# Nanobody edits against a Microbacteriaceae DNA mismatch repair protein

The target was a DNA mismatch repair protein from Microbacteriaceae, possibly a single domain of it.

Target sequence: MRLDLADTAVTRSGLSLIQLHDGLWRICRSTGDVLGYVESERTPGGDRFRAKRYLPTQRRFSPVGEFWRFEDAVSCFRF

Starting nanobody, numbered sequentially along the chain: QVQLVESGGGLVQAGGSLRLSCAASESLSSLGTMGWFRQAPGPEREFVATIDLLEGSTYYRNSVKGRFTISRDNAKNTVYLQMNNMKPEDTAVYYCAASRDFMAFVVEEFDYWGQGTQVTVSS

Structure prediction before any mutation:
Amino acid sequence: MRLDLADTAVTRSGLSLIQLHDGLWRICRSTGDVLGYVESERTPGGDRFRAKRYLPTQRRFSPVGEFWRFEDAVSCFRF
Amino acid sequence: QVQLVESGGGLVQAGGSLRLSCAASESLSSLGTMGWFRQAPGPEREFVATIDLLEGSTYYRNSVKGRFTISRDNAKNTVYLQMNNMKPEDTAVYYCAASRDFMAFVVEEFDYWGQGTQVTVSS
């Protein structure tokens, strides 16, 4: 993956959060390794956030969960 | 070098549908990511949708979720964008893009581009 990002990364507890597009964030270790993604989805009850963990050896994404708060979705990658 | 040829653009009434096709000059198995970007009058190409060609995961711009669907046909080396319930704000030149890297999402991560196809949605 070639990463030439103009976006400002936000570091939180050893994670780098990079907003790629409206409603899509890449979650990385501070070392640069991609851990997964958070997407947002508008629902009648408000914005819902879906976390997907990247599994590099299997070359796939595994759903982690859906959350009403962005911070909760991001917290899945701290563990 | 990978060449990408878009087709399927045109004029459609608001609420209507179009399907764009992007034929690649080589097998999709040699590519990591393909996607669609669009450029309305103004300076920048906008992300519309991507598909990870290794695993099949799809990602969409929020304003098109539920209306647009990206898909692929490996046998034809072709990626599609089905655009339903189209709105005047969808009017743009649509570009197919490809990267040999998986998990490409932003313009800078795509190395191969088509020439674009005009999509116009009349109100």
């Amino acid at each position: 993956m070639r990463l030439d990002l103009a976006d400002t990364a936000v570091t939180r507890s050893g994670l780098s959060l990079i907003q790629l597009h409206d409603g899509l964030w890449r979650i990385c270790r501070s070392t640069g390794d991609v851990l997964g993604y958070v997407e947002s989805e508008r629902t009648p009850g408000g914005d819902r956030f879906r976390a997907k963990r990247y599994l590099p050896t299997q070359r796939r994404f595994s759903p982690v969960g859906e959350f009403w708060r962005f911070e909760d979705a991001v917290s899945c990658f701290r563990f | 070098q990978v060449q990408l040829v878009e087709s399927g653009g045109g004029l459609v009434q608001a609420g209507g549908s179009l399907r764009l096709s992007c034929a690649a000059s080589e097998s999709l198995s040699s590519l990591g990511t393909m996607g669609w970007f669009r450029q309305a009058p103004g300076p920048e190409r906008e992300f519309v949708a991507t598909i990870d060609l290794l695993e099949g995961s799809t990602y969409y711009r929020n304003s098109v979720k539920g209306r647009f669907t990206i898909s692929r046909d490996n046998a034809k080396n072709t990626v599609y964008l089905q655009m339903n319930n189209m709105k005047p704000e969808d009017t743009a030149v649509y570009y197919c893009a490809a990267s040999r890297d998986f998990m490409a999402f932003v313009v800078e991560e795509f190395d191969y581009w088509g020439q674009g196809t005009q999509v116009t949605v009349s109100s």

All structures and binding effects described here were computed, and none was measured.

## CDR2 and its target strands

The first trial changed binder Tyr59 to Asn, and the variant was predicted to be a poorer binder than the starting design, which remained the incumbent. The tyrosine had rested against target Glu39, whereas the asparagine variant could not be placed reliably. Losing the ring probably removed useful contact surface.

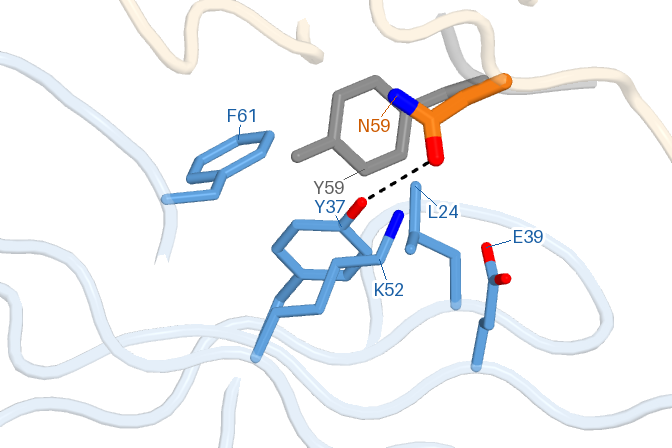
Tyr59 to Asn near target Leu24, Tyr37, Glu39, Lys52 and Phe61, with the old side chain gray, the new one orange and target residues blue. The close-ups each come from a single predicted structure, whose polar contacts are dashed; some don't hold up in repeat predictions, and the text doesn't count them.

With Asp52 to His and Thr58 to Asn together, the binder was expected to hold the target more avidly, and it became the incumbent. The old residues had only grazed target Phe61 and Glu39, respectively. Neither replacement made a lasting contact, and binder Lys65 lost its hydrogen bond to the backbone of target Ser40. The contacts did not explain the gain, and neither edit could be credited alone.

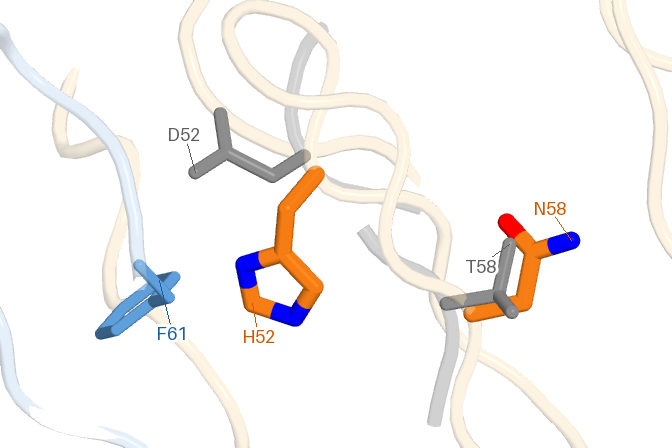
Asp52 to His and Thr58 to Asn, with target Phe61.

## The CDR3 loop

Following Val106 to Thr and Glu109 to Asp, the modelled complex showed impaired binding, so both edits were dropped. The valine had touched target Leu20 and the glutamate had formed a salt bridge with target Arg26, but the variant had no dependable binding position. A hydroxyl beside leucine, a shorter reach toward arginine, or both might have been responsible.

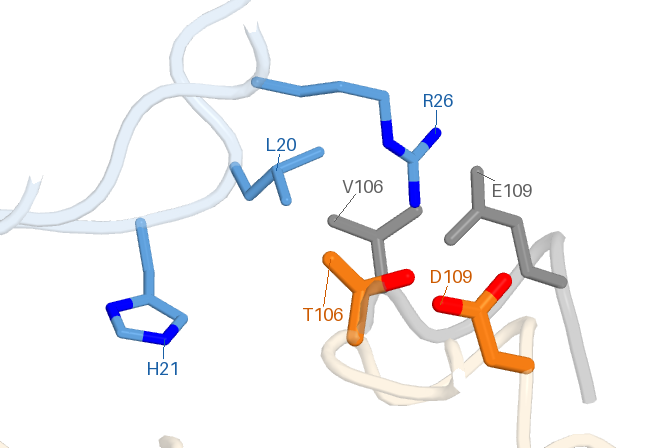
Val106 to Thr and Glu109 to Asp, with target Leu20, His21 and Arg26.

The Phe102 to Asp variant behaved as an improved binder in the computation and took over as incumbent. The phenylalanine had simply leaned on target Tyr54. Aspartate kept that contact and added a hydrogen bond to the tyrosine and a salt bridge with target Arg59, suggesting that this spot suited a carboxylate better than a ring. In CDR2, His52 also came against target Phe61, and Glu55 hydrogen-bonded to that residue's backbone.

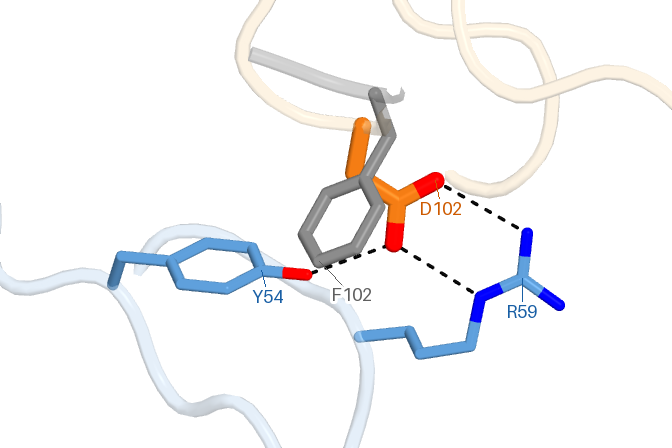
Phe102 to Asp, with target Tyr54 and Arg59.

The binder carrying Val106 to Leu and Glu108 to Met was predicted to bind less avidly and was set aside. Leucine touched target Leu20 as valine had, and position 108 made no steady contact either way. Binder Tyr59 lost a hydrogen bond to target Lys52, but the decline could not be pinned on either edit.

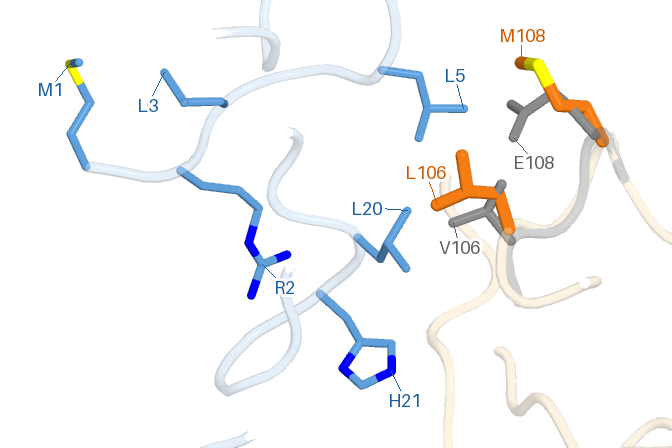
Val106 to Leu and Glu108 to Met, with target Met1, Arg2, Leu3, Leu5, Leu20 and His21.

After Glu108 to Lys, computed binding was essentially unchanged, and the incumbent stayed. The glutamate had no stable partner, and the lysine merely brushed target Asp4 and Leu5. Charge apparently mattered little this far out.

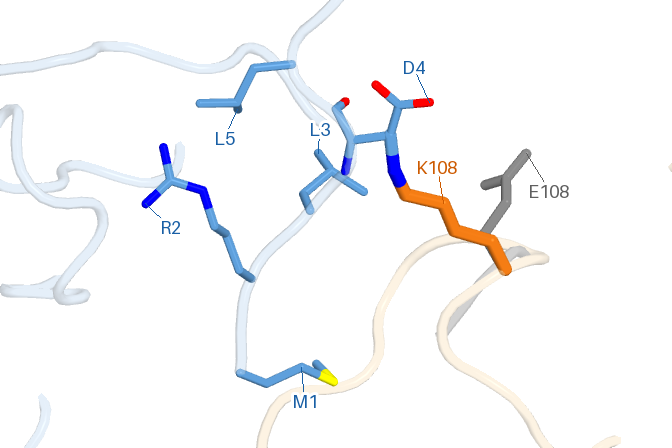
Glu108 to Lys, with target Met1, Arg2, Leu3, Asp4 and Leu5.

## The surface around target Leu24 and Tyr37

The variant combining Glu55 to Asp and Phe105 to Met was predicted to be a better binder and became the incumbent. Asp55 kept the contact with target Arg60 and the hydrogen bond to the backbone of target Phe61. Met105, like the ring before it, lay against target Leu20, Leu24 and Tyr37, with a backbone hydrogen bond to target His21.

The differences arose elsewhere. Binder Ser57 met target Phe61, the backbone of binder Asn58 bonded to target Lys52, and binder Tyr59 lost its hydrogen bond to that lysine while gaining contact with target Tyr37. CDR2 may have settled more closely, though the two edits' contributions could not be separated.

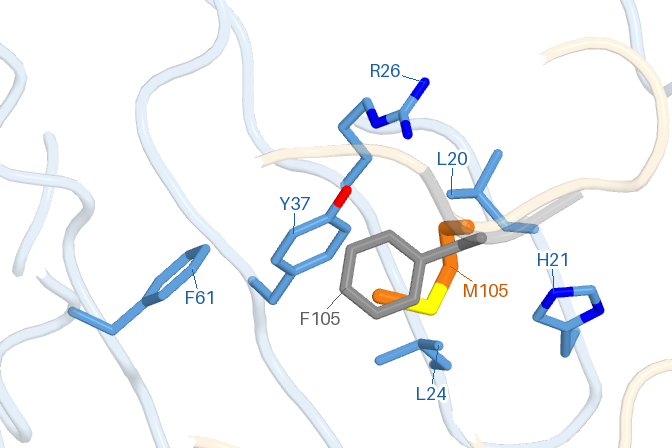
Phe105 to Met, with target Leu20, His21, Leu24, Arg26, Tyr37 and Phe61.

With Tyr59 to Trp, the binder was expected to bind more avidly, and the edit was carried forward. Tryptophan retained the tyrosine's contacts with target Leu24, Tyr37 and Lys52, and exchanged target Glu39 for Phe61. The larger ring probably covered this mostly hydrophobic patch better, consistent with the poor showing of the small, polar asparagine.

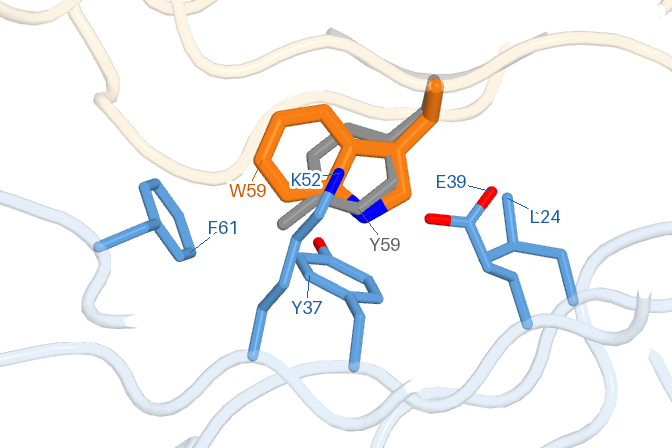
Tyr59 to Trp, with target Leu24, Tyr37, Glu39, Lys52 and Phe61.

## CDR3 beside target Tyr54 and Arg26

Following Asp102 to Trp, predicted binding was impaired, and aspartate was retained. Tryptophan lay against target Arg59 but gave up the salt bridge and the contacts with target Tyr54. Binder His52 also lost a hydrogen bond to the backbone of target Arg59. Both aromatics tried here trailed aspartate, which pointed to polar pairing as the advantage.

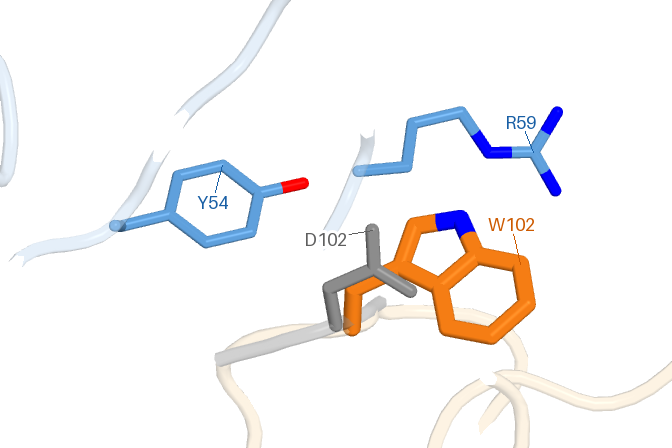
Asp102 to Trp, with target Tyr54 and Arg59.

The Ala104 to Glu variant was modelled as a compromised binder and was discarded. Like alanine, glutamate only skimmed target Arg26, forming no salt bridge. Binder Asn62 traded a hydrogen bond to the backbone of target Asp22 for one to target Ser40. These changes offered no clear explanation.

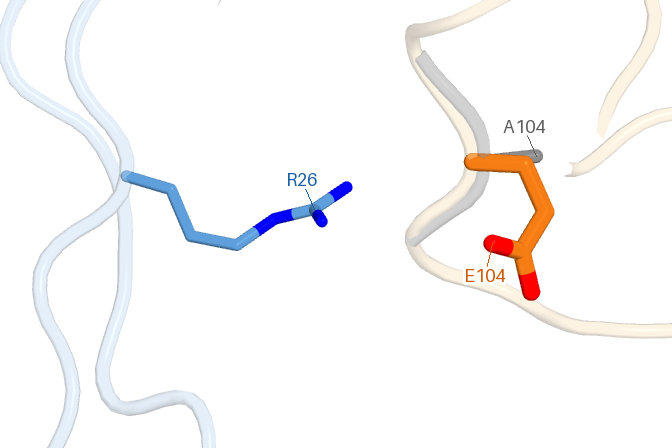
Ala104 to Glu, with target Arg26.

With Met103 to Phe, the binder was expected to bind about as avidly as the incumbent, which kept its place. Backbone hydrogen bonds to target Arg26 and Tyr37 survived, as did contacts with target Val34 and Tyr54, while packing against target Tyr37 and Phe61 was lost. The preserved backbone bonds may have made the swap tolerable.

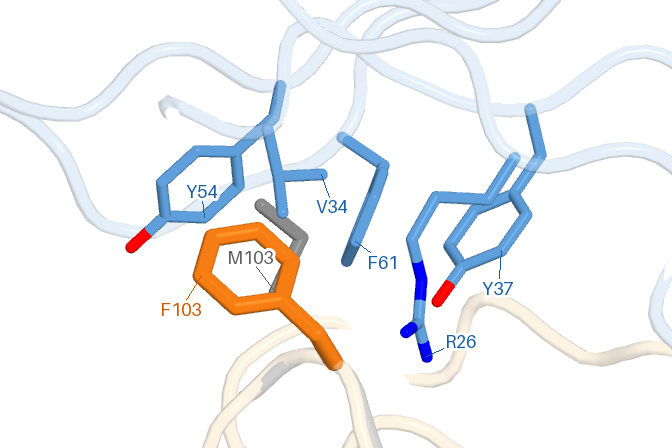
Met103 to Phe, with target Arg26, Val34, Tyr37, Tyr54 and Phe61.

## Flanking positions in CDR2 and CDR3

After Ser57 to Thr, the complex showed no real change in predicted binding, so serine stayed. Threonine kept the contact with target Phe61 and also reached target Lys52, but its extra methyl evidently added little.

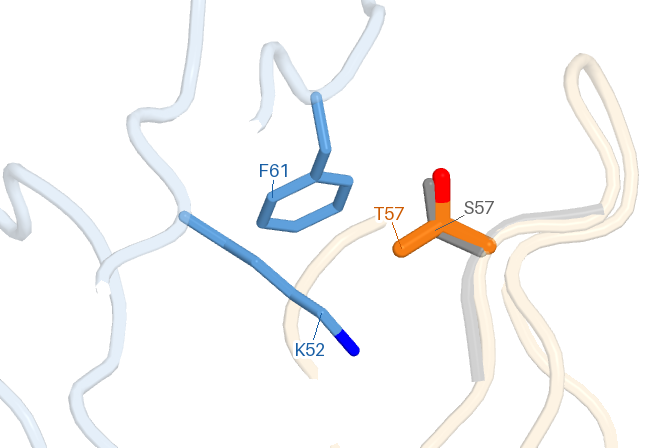
Ser57 to Thr, with target Lys52 and Phe61.

The Val106 to Ile variant was computed to be equivalent to the incumbent and was not adopted. Both side chains are hydrophobic and branch next to the backbone, and both touched target Leu20. The threonine and leucine variants had each carried a second edit, so a need for this shape remained only a possibility.

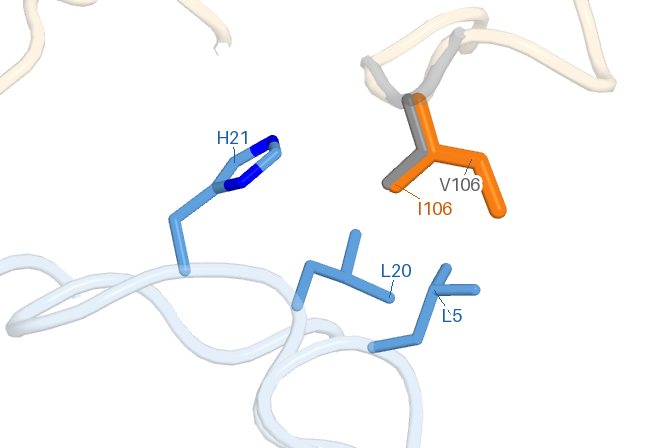
Val106 to Ile, with target Leu5, Leu20 and His21.

The binder with Leu54 to Pro was predicted to bind about as avidly as before, and leucine was kept. Proline rested against target Arg59 just as leucine had, suggesting that the loop could accommodate its rigid ring.

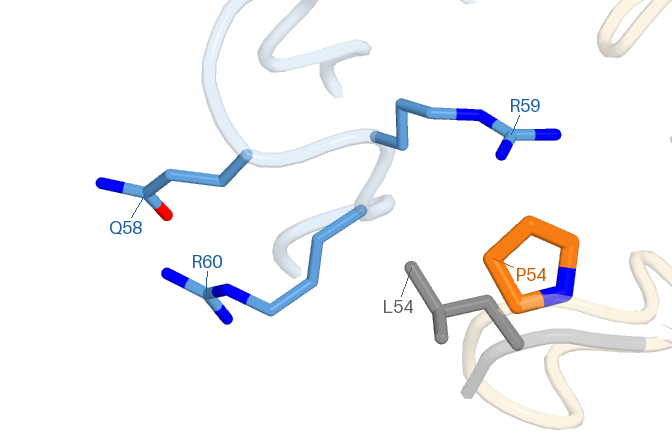
Leu54 to Pro, with target Gln58, Arg59 and Arg60.

Following Glu108 to Asp, modelled binding was much the same, leaving the incumbent in place. Neither acid engaged the target steadily, which fitted the earlier indifference to lysine.

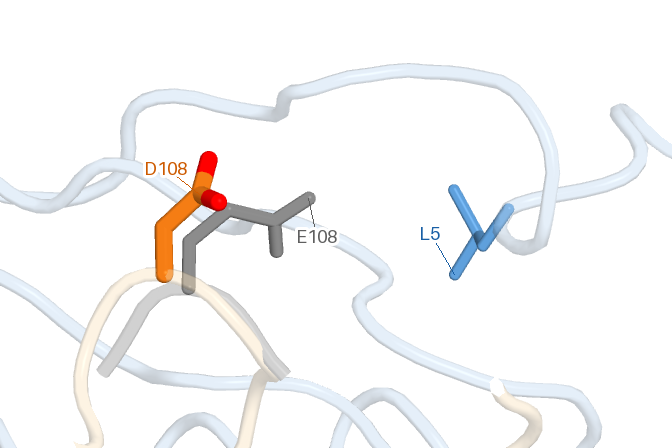
Glu108 to Asp, with target Leu5.

The Glu109 to Ala variant was predicted to be a weaker binder and was rejected. The salt bridge with target Arg26 disappeared, and alanine found no replacement partner. Because this edit stood alone, it gave more direct support for that charge pair than the earlier double edit had.

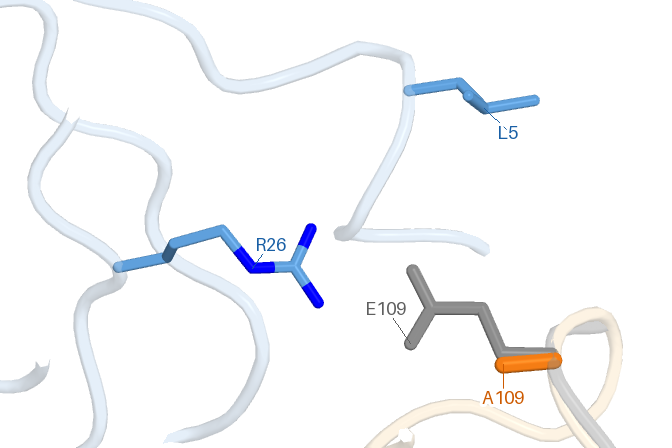
Glu109 to Ala, with target Leu5 and Arg26.

With His52 to Lys, the binder was expected to bind far less avidly, and histidine was kept. The histidine had lain against target Phe61 and hydrogen-bonded to the backbone of target Arg59. The lysine variant yielded no trustworthy arrangement, so the cause was uncertain, but a long, positive side chain may have fitted badly near target Arg59 and Arg60.

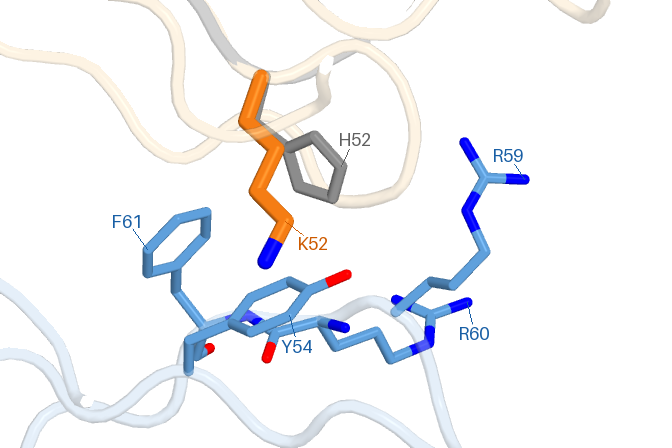
His52 to Lys, laid onto the earlier design's pose, with target Tyr54, Arg59, Arg60 and Phe61.

## The whole interface

The best design carried Asp52 to His, Glu55 to Asp, Thr58 to Asn, Tyr59 to Trp, Phe102 to Asp and Phe105 to Met. It was predicted to bind far better than the start, and its interface was modelled with confidence.

Final sequence: QVQLVESGGGLVQAGGSLRLSCAASESLSSLGTMGWFRQAPGPEREFVATIHLLDGSNWYRNSVKGRFTISRDNAKNTVYLQMNNMKPEDTAVYYCAASRDDMAMVVEEFDYWGQGTQVTVSS

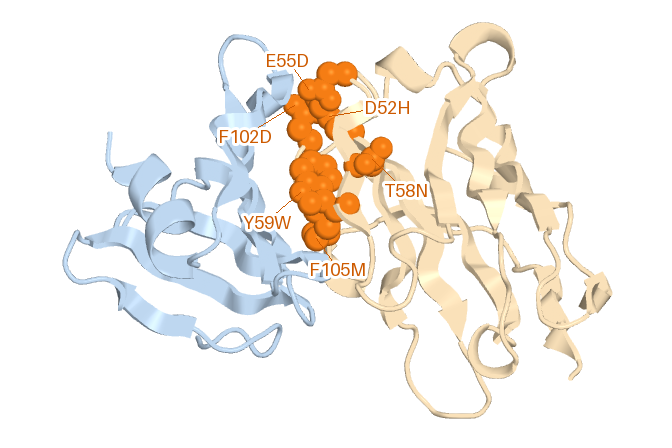
The final complex, with the target pale blue, the binder pale orange and side chains that differ from the start as orange spheres.

The predictions favored hydrophobic cover for target Leu20, Leu24, Tyr37 and Phe61, with a large aromatic at binder position 59 and nonpolar side chains at 103 (Met or Phe), 105 (Met in the best design) and 106 (Val or Ile). Around that patch they favored acids able to reach the target's arginines, binder Asp102 for Arg59 and binder Glu109 for Arg26, along with binder His52 against target Phe61. Binder positions 54, 57 and 108 tolerated the single edits tried.

The binder substitutions to avoid, on these predictions, were a small polar residue at 59, an aromatic at 102, glutamate at 104, removal of the acid at 109 and, above all, lysine at 52.